Side-chain recognition between a minibinder and NHP2-like protein 1

The target was NHP2-like protein 1, a eukaryotic RNA-binding protein. Its site for the binder centred on a helix bearing both nonpolar and acidic side chains, flanked by a second helix and a loop near the amino terminus.

Target sequence: MTEPEVNPKAYPLADAQLTKTLLDLVQQAANYKQLRKGANEATKTLNRGIAEFIVMAADAEPLEIILHLPLLCEDKNVPYVFVRSKQALGRACGVSRPVIACAVTIKEGSQLKPQIQSLQQSIERLLV

Starting sequence of the 86-residue minibinder: GKKLNRSEILTDLAMEFVKVFKEKGVGENFEKALEKRTASFAKRMKKKYVDEDDEDYSEEEVEAKILEIGKKHVPRVVRIFRAYAQ

This is the structural model for those sequences.
């Protein structure tokens, strides 16, 4: 198999265009120090109330290791979305390893705010 | 007095709910299984959230609070995890 199959249970899953936009913003967030990498770090941002949105990888194995994140996001009214590939998410995060979850964080006066708000709206439409 | 860390409790309960999902999937008895797991967790883990130096909360009060948090969130967990099962 040339590509890993994504878990069909990963909801909501970003399409190819949204994925490109998400990964581009994740990379910018890393450069602006508005990114936390990892499922544990994402959990902390949610508990601290500083998460703008959460991105997860649908090919996390097992997927169950990140399923507490959708529950926490729903409790905190934080948008969340899956992309297909943990390798692609890792590259966007600026690391040479897979990343199964990350959080874009709130930063006052951020230059990324318009892009973050646009993505939040796009993700919220998927979560209907 | 010192407040209970509701966010820590919900995080820990969410992990327990994922375990129920892994063990049983989402079937007719999933909601009851979550309720049962909440009660078991509350009984086992109430000491974790009690500060020995702080008399604001007894173990019984913490157990009741965990049950309250679980009961509030079980319908949300059912909705979310059913979406994952499809």
């Amino acid at each position: 198999m040339t590509e890993p199959e994504v878990n069909p249970k990963a909801y909501p899953l970003a399409d190819a265009q949204l994925t490109k936009t998400l990964l581009d913003l994740v990379q910018q967030a890393a450069n602006y120090k508005q990114l936390r990498k990892g499922a544990n770090e994402a959990t902390k941002t949610l508990n601290r109330g500083i998460a703008e949105f959460i991105v997860m990888a649908a090919d996390a194995e097992p997927l169950e290791i990140i399923l507490h994140l959708p529950l926490l996001c729903e409790d905190k009214n934080v948008p969340y979305v899956f992309v297909r590939s943990k390798q692609a998410l890792g590259r966007a995060c600026g690391v040479s390893r897979p990343v199964i979850a990350c959080a874009v964080t709130i930063k006052e006066g951020s230059q990324l705010k318009p892009q973050i708000q646009s993505l939040q709206q796009s993700i919220e439409r998927l979560l209907v | 007095g010192k407040k209970l860390n509701r966010s820590e409790i919900l995080t820990d309960l969410a992990m327990e709910f994922v375990k129920v999902f892994k063990e049983k999937g989402v079937g007719e008895n999933f909601e009851k299984a979550l309720e049962k797991r909440t009660a078991s967790f509350a009984k086992r883990m109430k000491k974790k959230y009690v500060d020995e130096d702080d008399e604001d909360y007894s173990e019984e009060e913490v157990e009741a609070k965990i049950l309250e948090i679980g009961k509030k969130h079980v319908p949300r967990v059912v909705r979310i995890f059913r979406a994952y099962a499809q």

On the target, Leu67, His68, Pro70 and Leu71 formed the middle of the site, with Glu64 at one end and Glu74 and Asp75 at the other. The neighbouring helix supplied Asn47, and the loop supplied Lys9 and Tyr11. The binder met this surface with its first and third helices.

All structures and binding effects described here were computed, and none was measured experimentally. Each step made one mutation in the binder and was compared with the baseline, the best design up to that point.

Step 1. Tyr84 to Phe, near the end of the third helix, left predicted binding about the same. The tyrosine had touched target Lys9, Leu67, Pro70 and Phe82 and formed a hydrogen bond to the backbone of Tyr11. Phenylalanine, lacking the hydroxyl, lay against target Lys9, Ala10, Leu63 and Leu67. Either the hydrogen bond was worth little or the new contacts offset its loss. The baseline kept tyrosine.

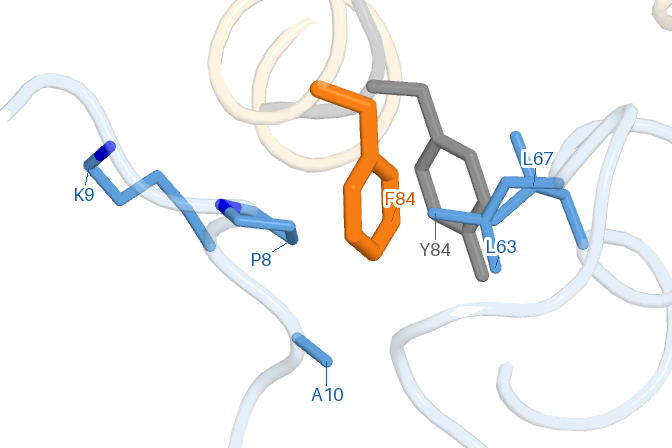
Binder Tyr84 to Phe, with the old binder laid onto the new pose, the old side chain gray, the new one orange, and target Pro8, Lys9, Ala10, Leu63 and Leu67 blue. Dashes in these pictures mark polar contacts in a single prediction; only those that persist from model to model count as bonds in the text.

Step 2. Val77 to Ala, in the third helix, came out ahead in the prediction and entered the baseline. Valine had rested against target Leu71, which alanine only grazed, and binder Ile80 lost its contact with target Glu74. These losses did not explain the gain, although a smaller side chain may have eased crowding, and alanine generally suits a helix better than valine.

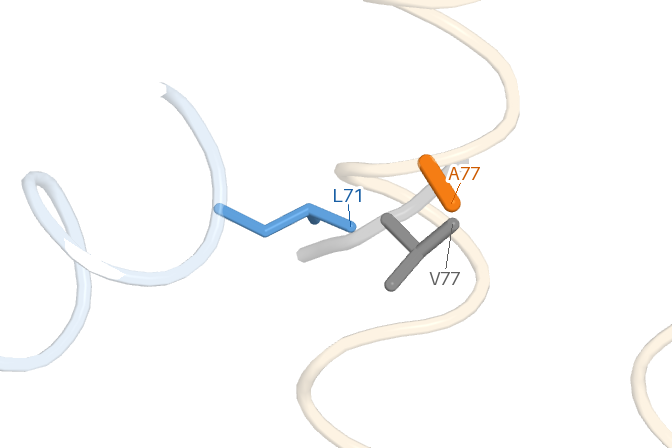
Binder Val77 to Ala, beside target Leu71.

Step 3. Arg76 to Tyr was disfavored by the calculation and was dropped. From the third helix, arginine had lightly brushed target Leu71, Glu74 and Asp75. Tyrosine leaned on Glu74, and binder Ala14 gained contact with target Leu71. The added packing apparently did not repay the removal of a positive charge near acidic side chains.

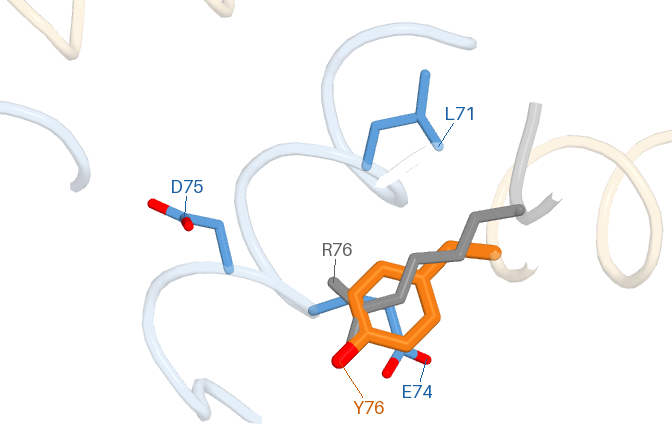
Binder Arg76 to Tyr, with target Leu71, Glu74 and Asp75.

Step 4. Val18 to Arg, in the first helix, was predicted to bind worse, so valine stayed. It had sat against target Glu64 and Leu67, whereas the arginine variant could not be placed reliably. A long, charged side chain probably fitted this position poorly, even with a glutamate nearby.

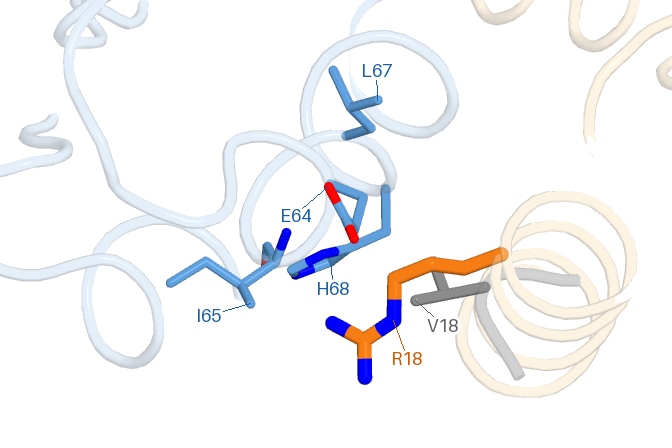
Binder Val18 to Arg, with target Glu64, Ile65, Leu67 and His68.

Step 5. Met15 to Ser came out behind in the prediction and was set aside. Methionine had reached from the first helix to target His68, but serine made no lasting contact with the target. A salt bridge appeared between binder Lys72 and target Asp75, yet it seemed insufficient to make up for the lost packing against the histidine.

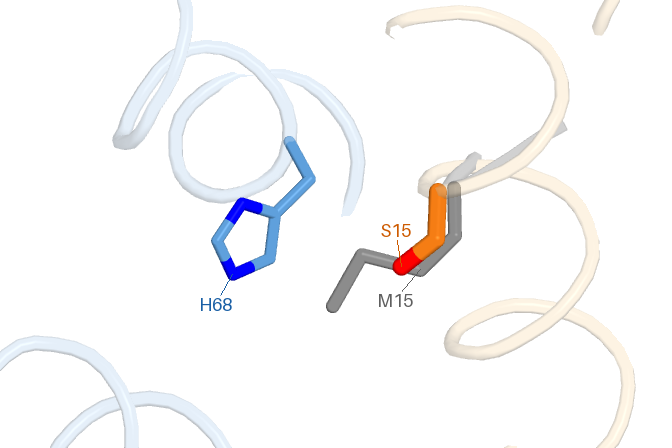
Binder Met15 to Ser, beside target His68.

Step 6. Ala77 to Tyr was predicted to destabilize the complex severely, and the baseline kept alanine. Its methyl group had only just reached target Leu71, and with tyrosine the calculation found no dependable arrangement. Together with the earlier gain from trimming valine, this suggested too little room for an aromatic ring.

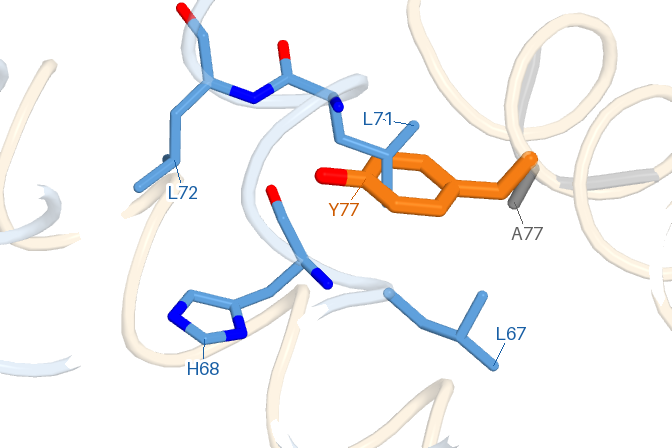
Binder Ala77 to Tyr, with the variant laid onto the earlier design's pose, among target Leu67, His68, Leu71 and Leu72.

Step 7. Lys22 to Asn, in the first helix, was predicted to be harmful and was not kept. Lysine had lain against target Glu64, while asparagine scarcely met it. The original contact was one of packing, so the cost plausibly came from exchanging the hydrocarbon stem of lysine for a short polar side chain.

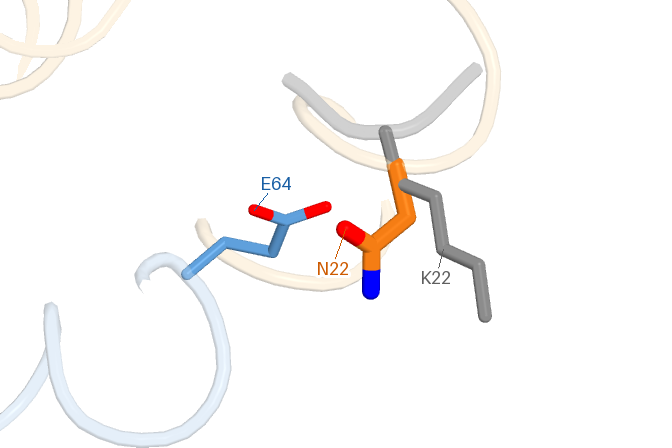
Binder Lys22 to Asn, beside target Glu64.

Step 8. Ile80 to Ala was strongly disfavored by the calculation, and isoleucine remained. It had extended from the third helix over target Pro70 and Leu71, and without it the binder had no well-defined placement. A methyl group was presumably too small to cover this nonpolar patch.

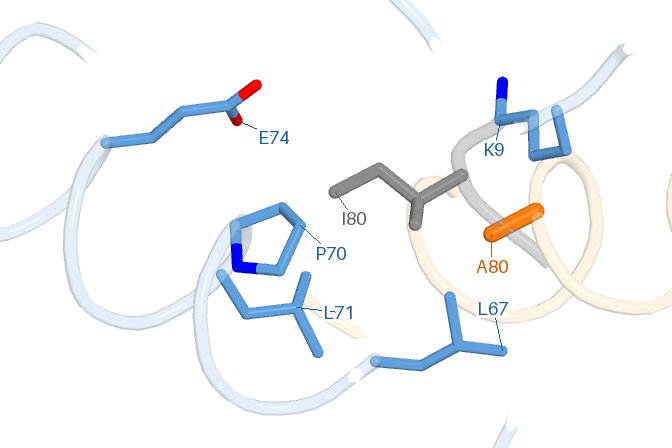
Binder Ile80 to Ala, with target Lys9, Leu67, Pro70, Leu71 and Glu74.

Step 9. Lys22 to Val was predicted to stabilize the complex and joined Ala77 in the baseline. Valine preserved the contact with target Glu64, and binder Ile80 regained its contact with target Glu74. A positive charge thus appeared unnecessary here. Read alongside the asparagine variant, the result pointed to nonpolar surface as the useful feature.

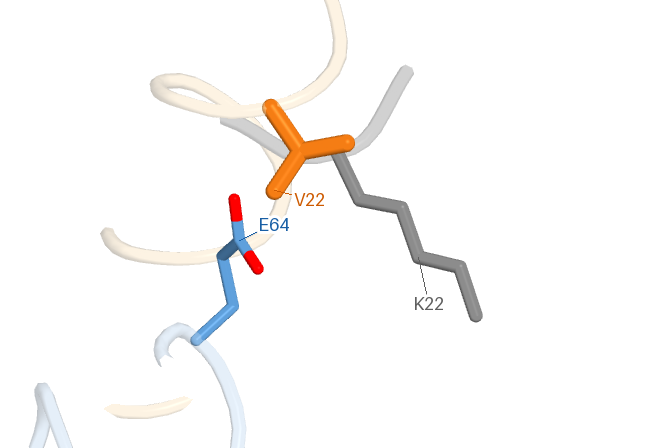
Binder Lys22 to Val, beside target Glu64.

Step 10. Arg76 to Tyr, now made alongside Val22, came out far behind in the prediction and was discarded. Tyrosine again replaced light contacts with target Leu71, Glu74 and Asp75 by packing against Glu74. This time binder Phe17 and His73 also lost target Leu71, and binder Ile80 lost Glu74. That wider disturbance may have accounted for the larger penalty.

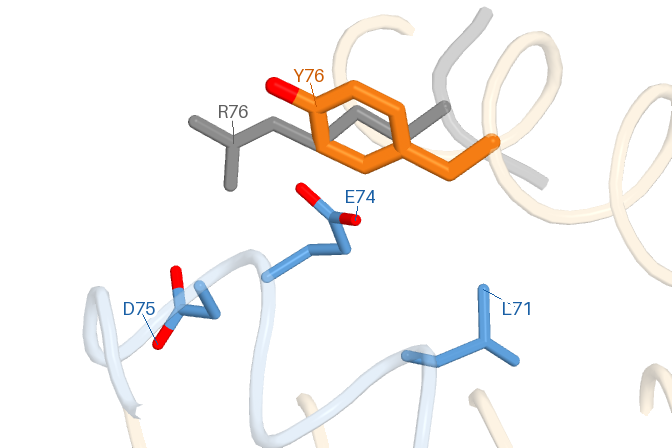
Binder Arg76 to Tyr, near target Leu71, Glu74 and Asp75.

Step 11. Ala14 to Trp was predicted to bind much worse, leaving the baseline unchanged. Alanine had sat directly against target His68, in the middle of the first helix's binding face. The tryptophan variant gave no trustworthy model of the complex, probably because an indole could not fit where the proteins approached so closely.

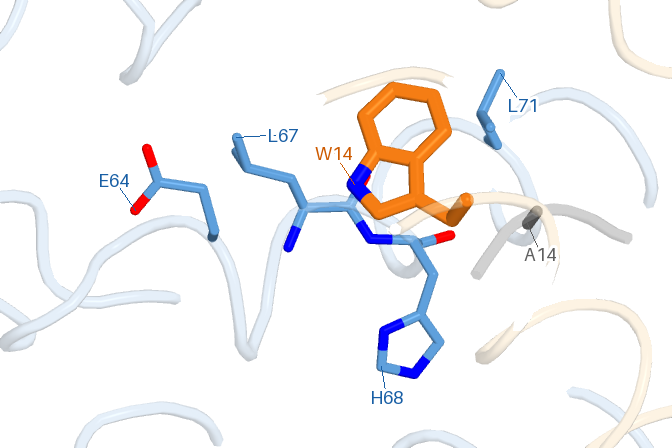
Binder Ala14 to Trp, with target Glu64, Leu67, His68 and Leu71.

Step 12. The calculation disfavored Ala77 to Met, and alanine was retained. Methionine made fuller contact with target Leu71 than alanine had, just as valine once did, but both ranked below alanine. Because methionine is well suited to helices, its bulk seemed the likelier drawback.

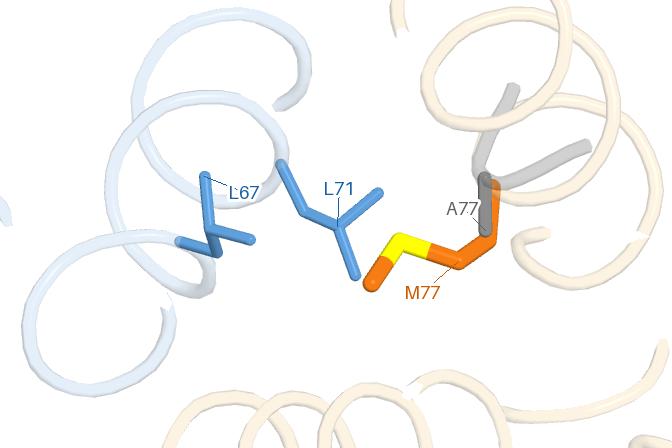
Binder Ala77 to Met, with target Leu67 and Leu71.

Step 13. Tyr84 to Lys was predicted to be harmless but brought no clear gain, so it was not adopted. In this baseline, tyrosine touched target Lys9, Ala10 and Leu67. Lysine lay along target Lys9 and Tyr11, while binder Phe21 also gained contact with Lys9. An aromatic ring was apparently dispensable beside this loop.

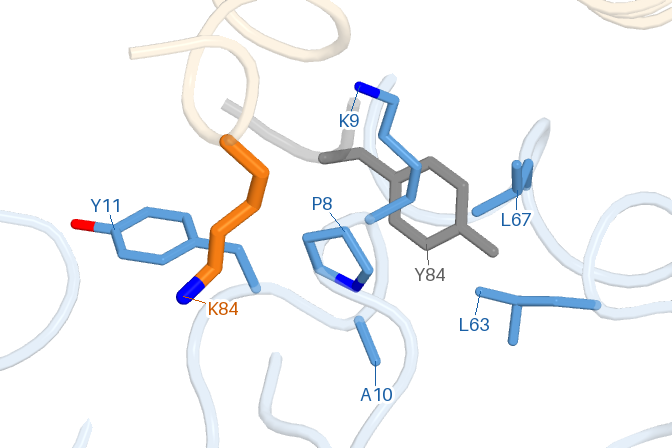
Binder Tyr84 to Lys, with target Pro8, Lys9, Ala10, Tyr11, Leu63 and Leu67.

Step 14. Tyr84 to Met came out far ahead in the prediction and was carried forward with Val22 and Ala77. Methionine kept target Lys9 and Leu67 and exchanged Ala10 for Pro70. Binder Ser7 lost a hydrogen bond to target Lys76, and binder Phe81 lost contact with target Leu67. Binder Phe21 gained target Lys9, but it had also done so in the lysine variant without benefit. A flexible, uncharged side chain may have fitted the surface between loop and helix better than either a rigid ring or a charged chain.

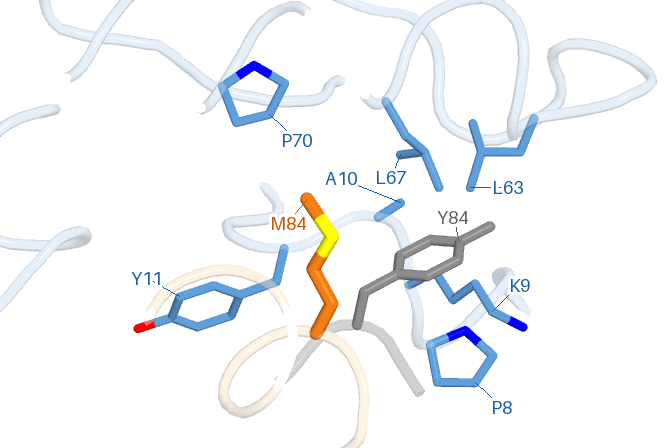
Binder Tyr84 to Met, with target Pro8, Lys9, Ala10, Tyr11, Leu63, Leu67 and Pro70.

Step 15. Met15 to Lys made little difference to predicted binding, and the baseline kept methionine. Both side chains rested against target His68. Given the penalty for serine, the position seemed to need enough length to reach the histidine, whether or not the tip was charged.

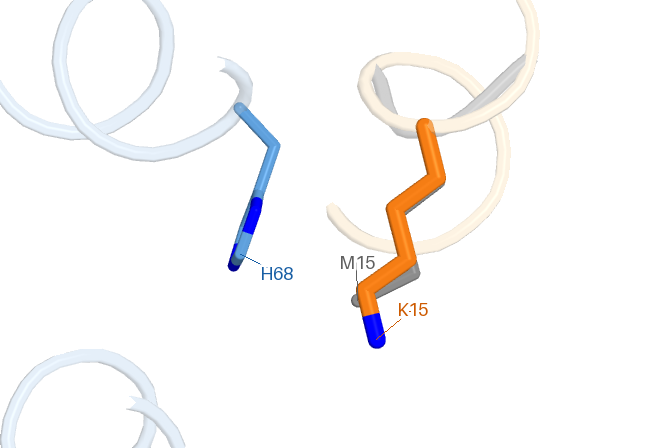
Binder Met15 to Lys, beside target His68.

Step 16. Phe17 to Ile, in the first helix, was predicted to be very harmful and was rejected. Both residues touched target Leu71, and binder Phe81 gained contact with it too, so the contacts did not explain the result. The ring may have filled space between the binder's own helices that isoleucine could not.

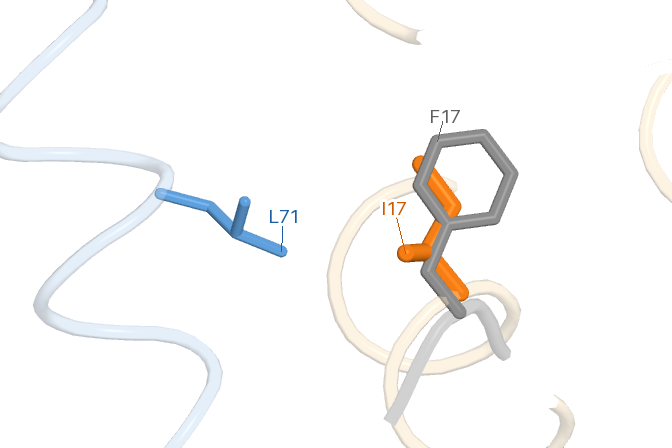
Binder Phe17 to Ile, beside target Leu71.

Step 17. Arg76 to Tyr, in the baseline containing Met84, was predicted to bind worse, and arginine stayed. Here it had formed a salt bridge with target Asp75, whereas tyrosine merely skimmed target Leu71. A penalty in each background supported the inference that a positive charge suited this acidic edge.

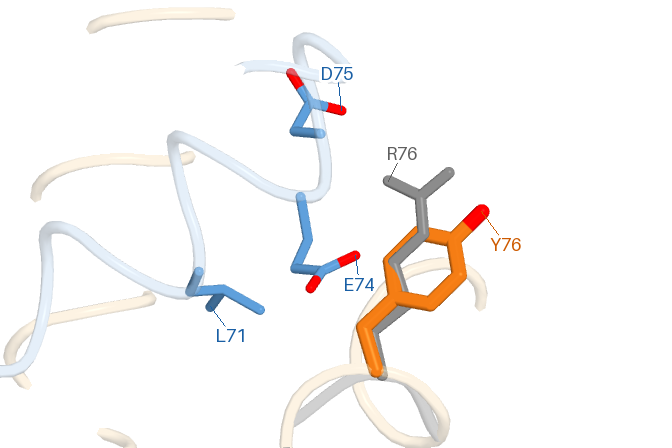
Binder Arg76 to Tyr, shown with target Leu71, Glu74 and Asp75.

Step 18. Val18 to His was heavily disfavored by the calculation and was not taken up. Valine had nestled among target Glu64, Leu67 and His68, while the placement of the histidine variant remained uncertain. As with arginine, a larger and more polar side chain seemed ill suited to this space.

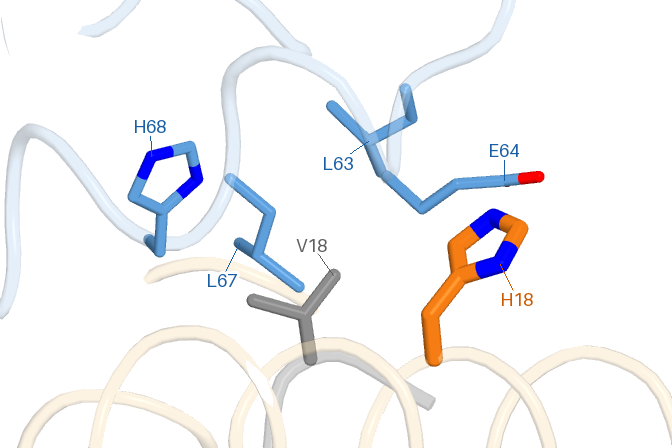
Binder Val18 to His, with target Leu63, Glu64, Leu67 and His68.

The best design overall was the baseline set in step 14, combining Lys22 to Val, Val77 to Ala and Tyr84 to Met. It was predicted to bind far better than the starting design, and its interface was modelled with confidence.

Final sequence: GKKLNRSEILTDLAMEFVKVFVEKGVGENFEKALEKRTASFAKRMKKKYVDEDDEDYSEEEVEAKILEIGKKHVPRAVRIFRAMAQ

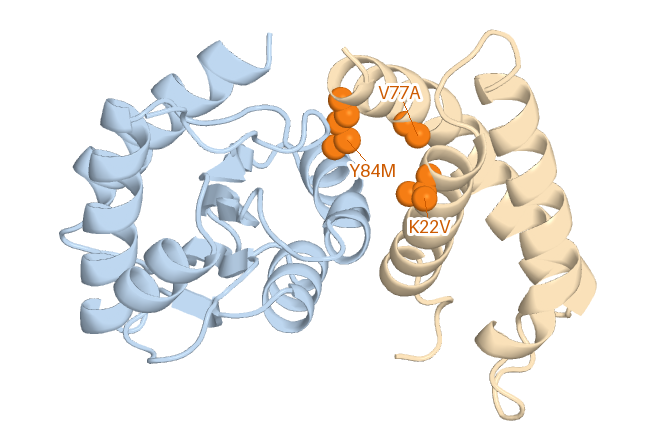
The whole final complex, with the target pale blue, the binder pale orange and the side chains that differ from the start as orange spheres.

The predictions favored a binder that covered target Leu67, Pro70 and Leu71 with nonpolar side chains of closely matched size. On the binder, that meant bulk at Phe17 and Ile80, a compact valine at 18, and alanine at 14 and 77. They also favored valine at 22 against target Glu64, a long side chain at 15 against target His68, and methionine at 84 between target Lys9, Leu67 and Pro70.

At the acidic edge, the preferred model paired binder Arg6 and Arg76 with target Asp75, and binder Arg79 with target Glu74. Hydrogen bonds joined binder His73 to target Asp75 and binder Thr11 to target Asn47, though of these polar positions only 76 was varied. The calculations weighed against tyrosine at binder position 76, larger residues at 14, 18 and 77, short polar ones at 15 and 22, and smaller replacements for Phe17 and Ile80.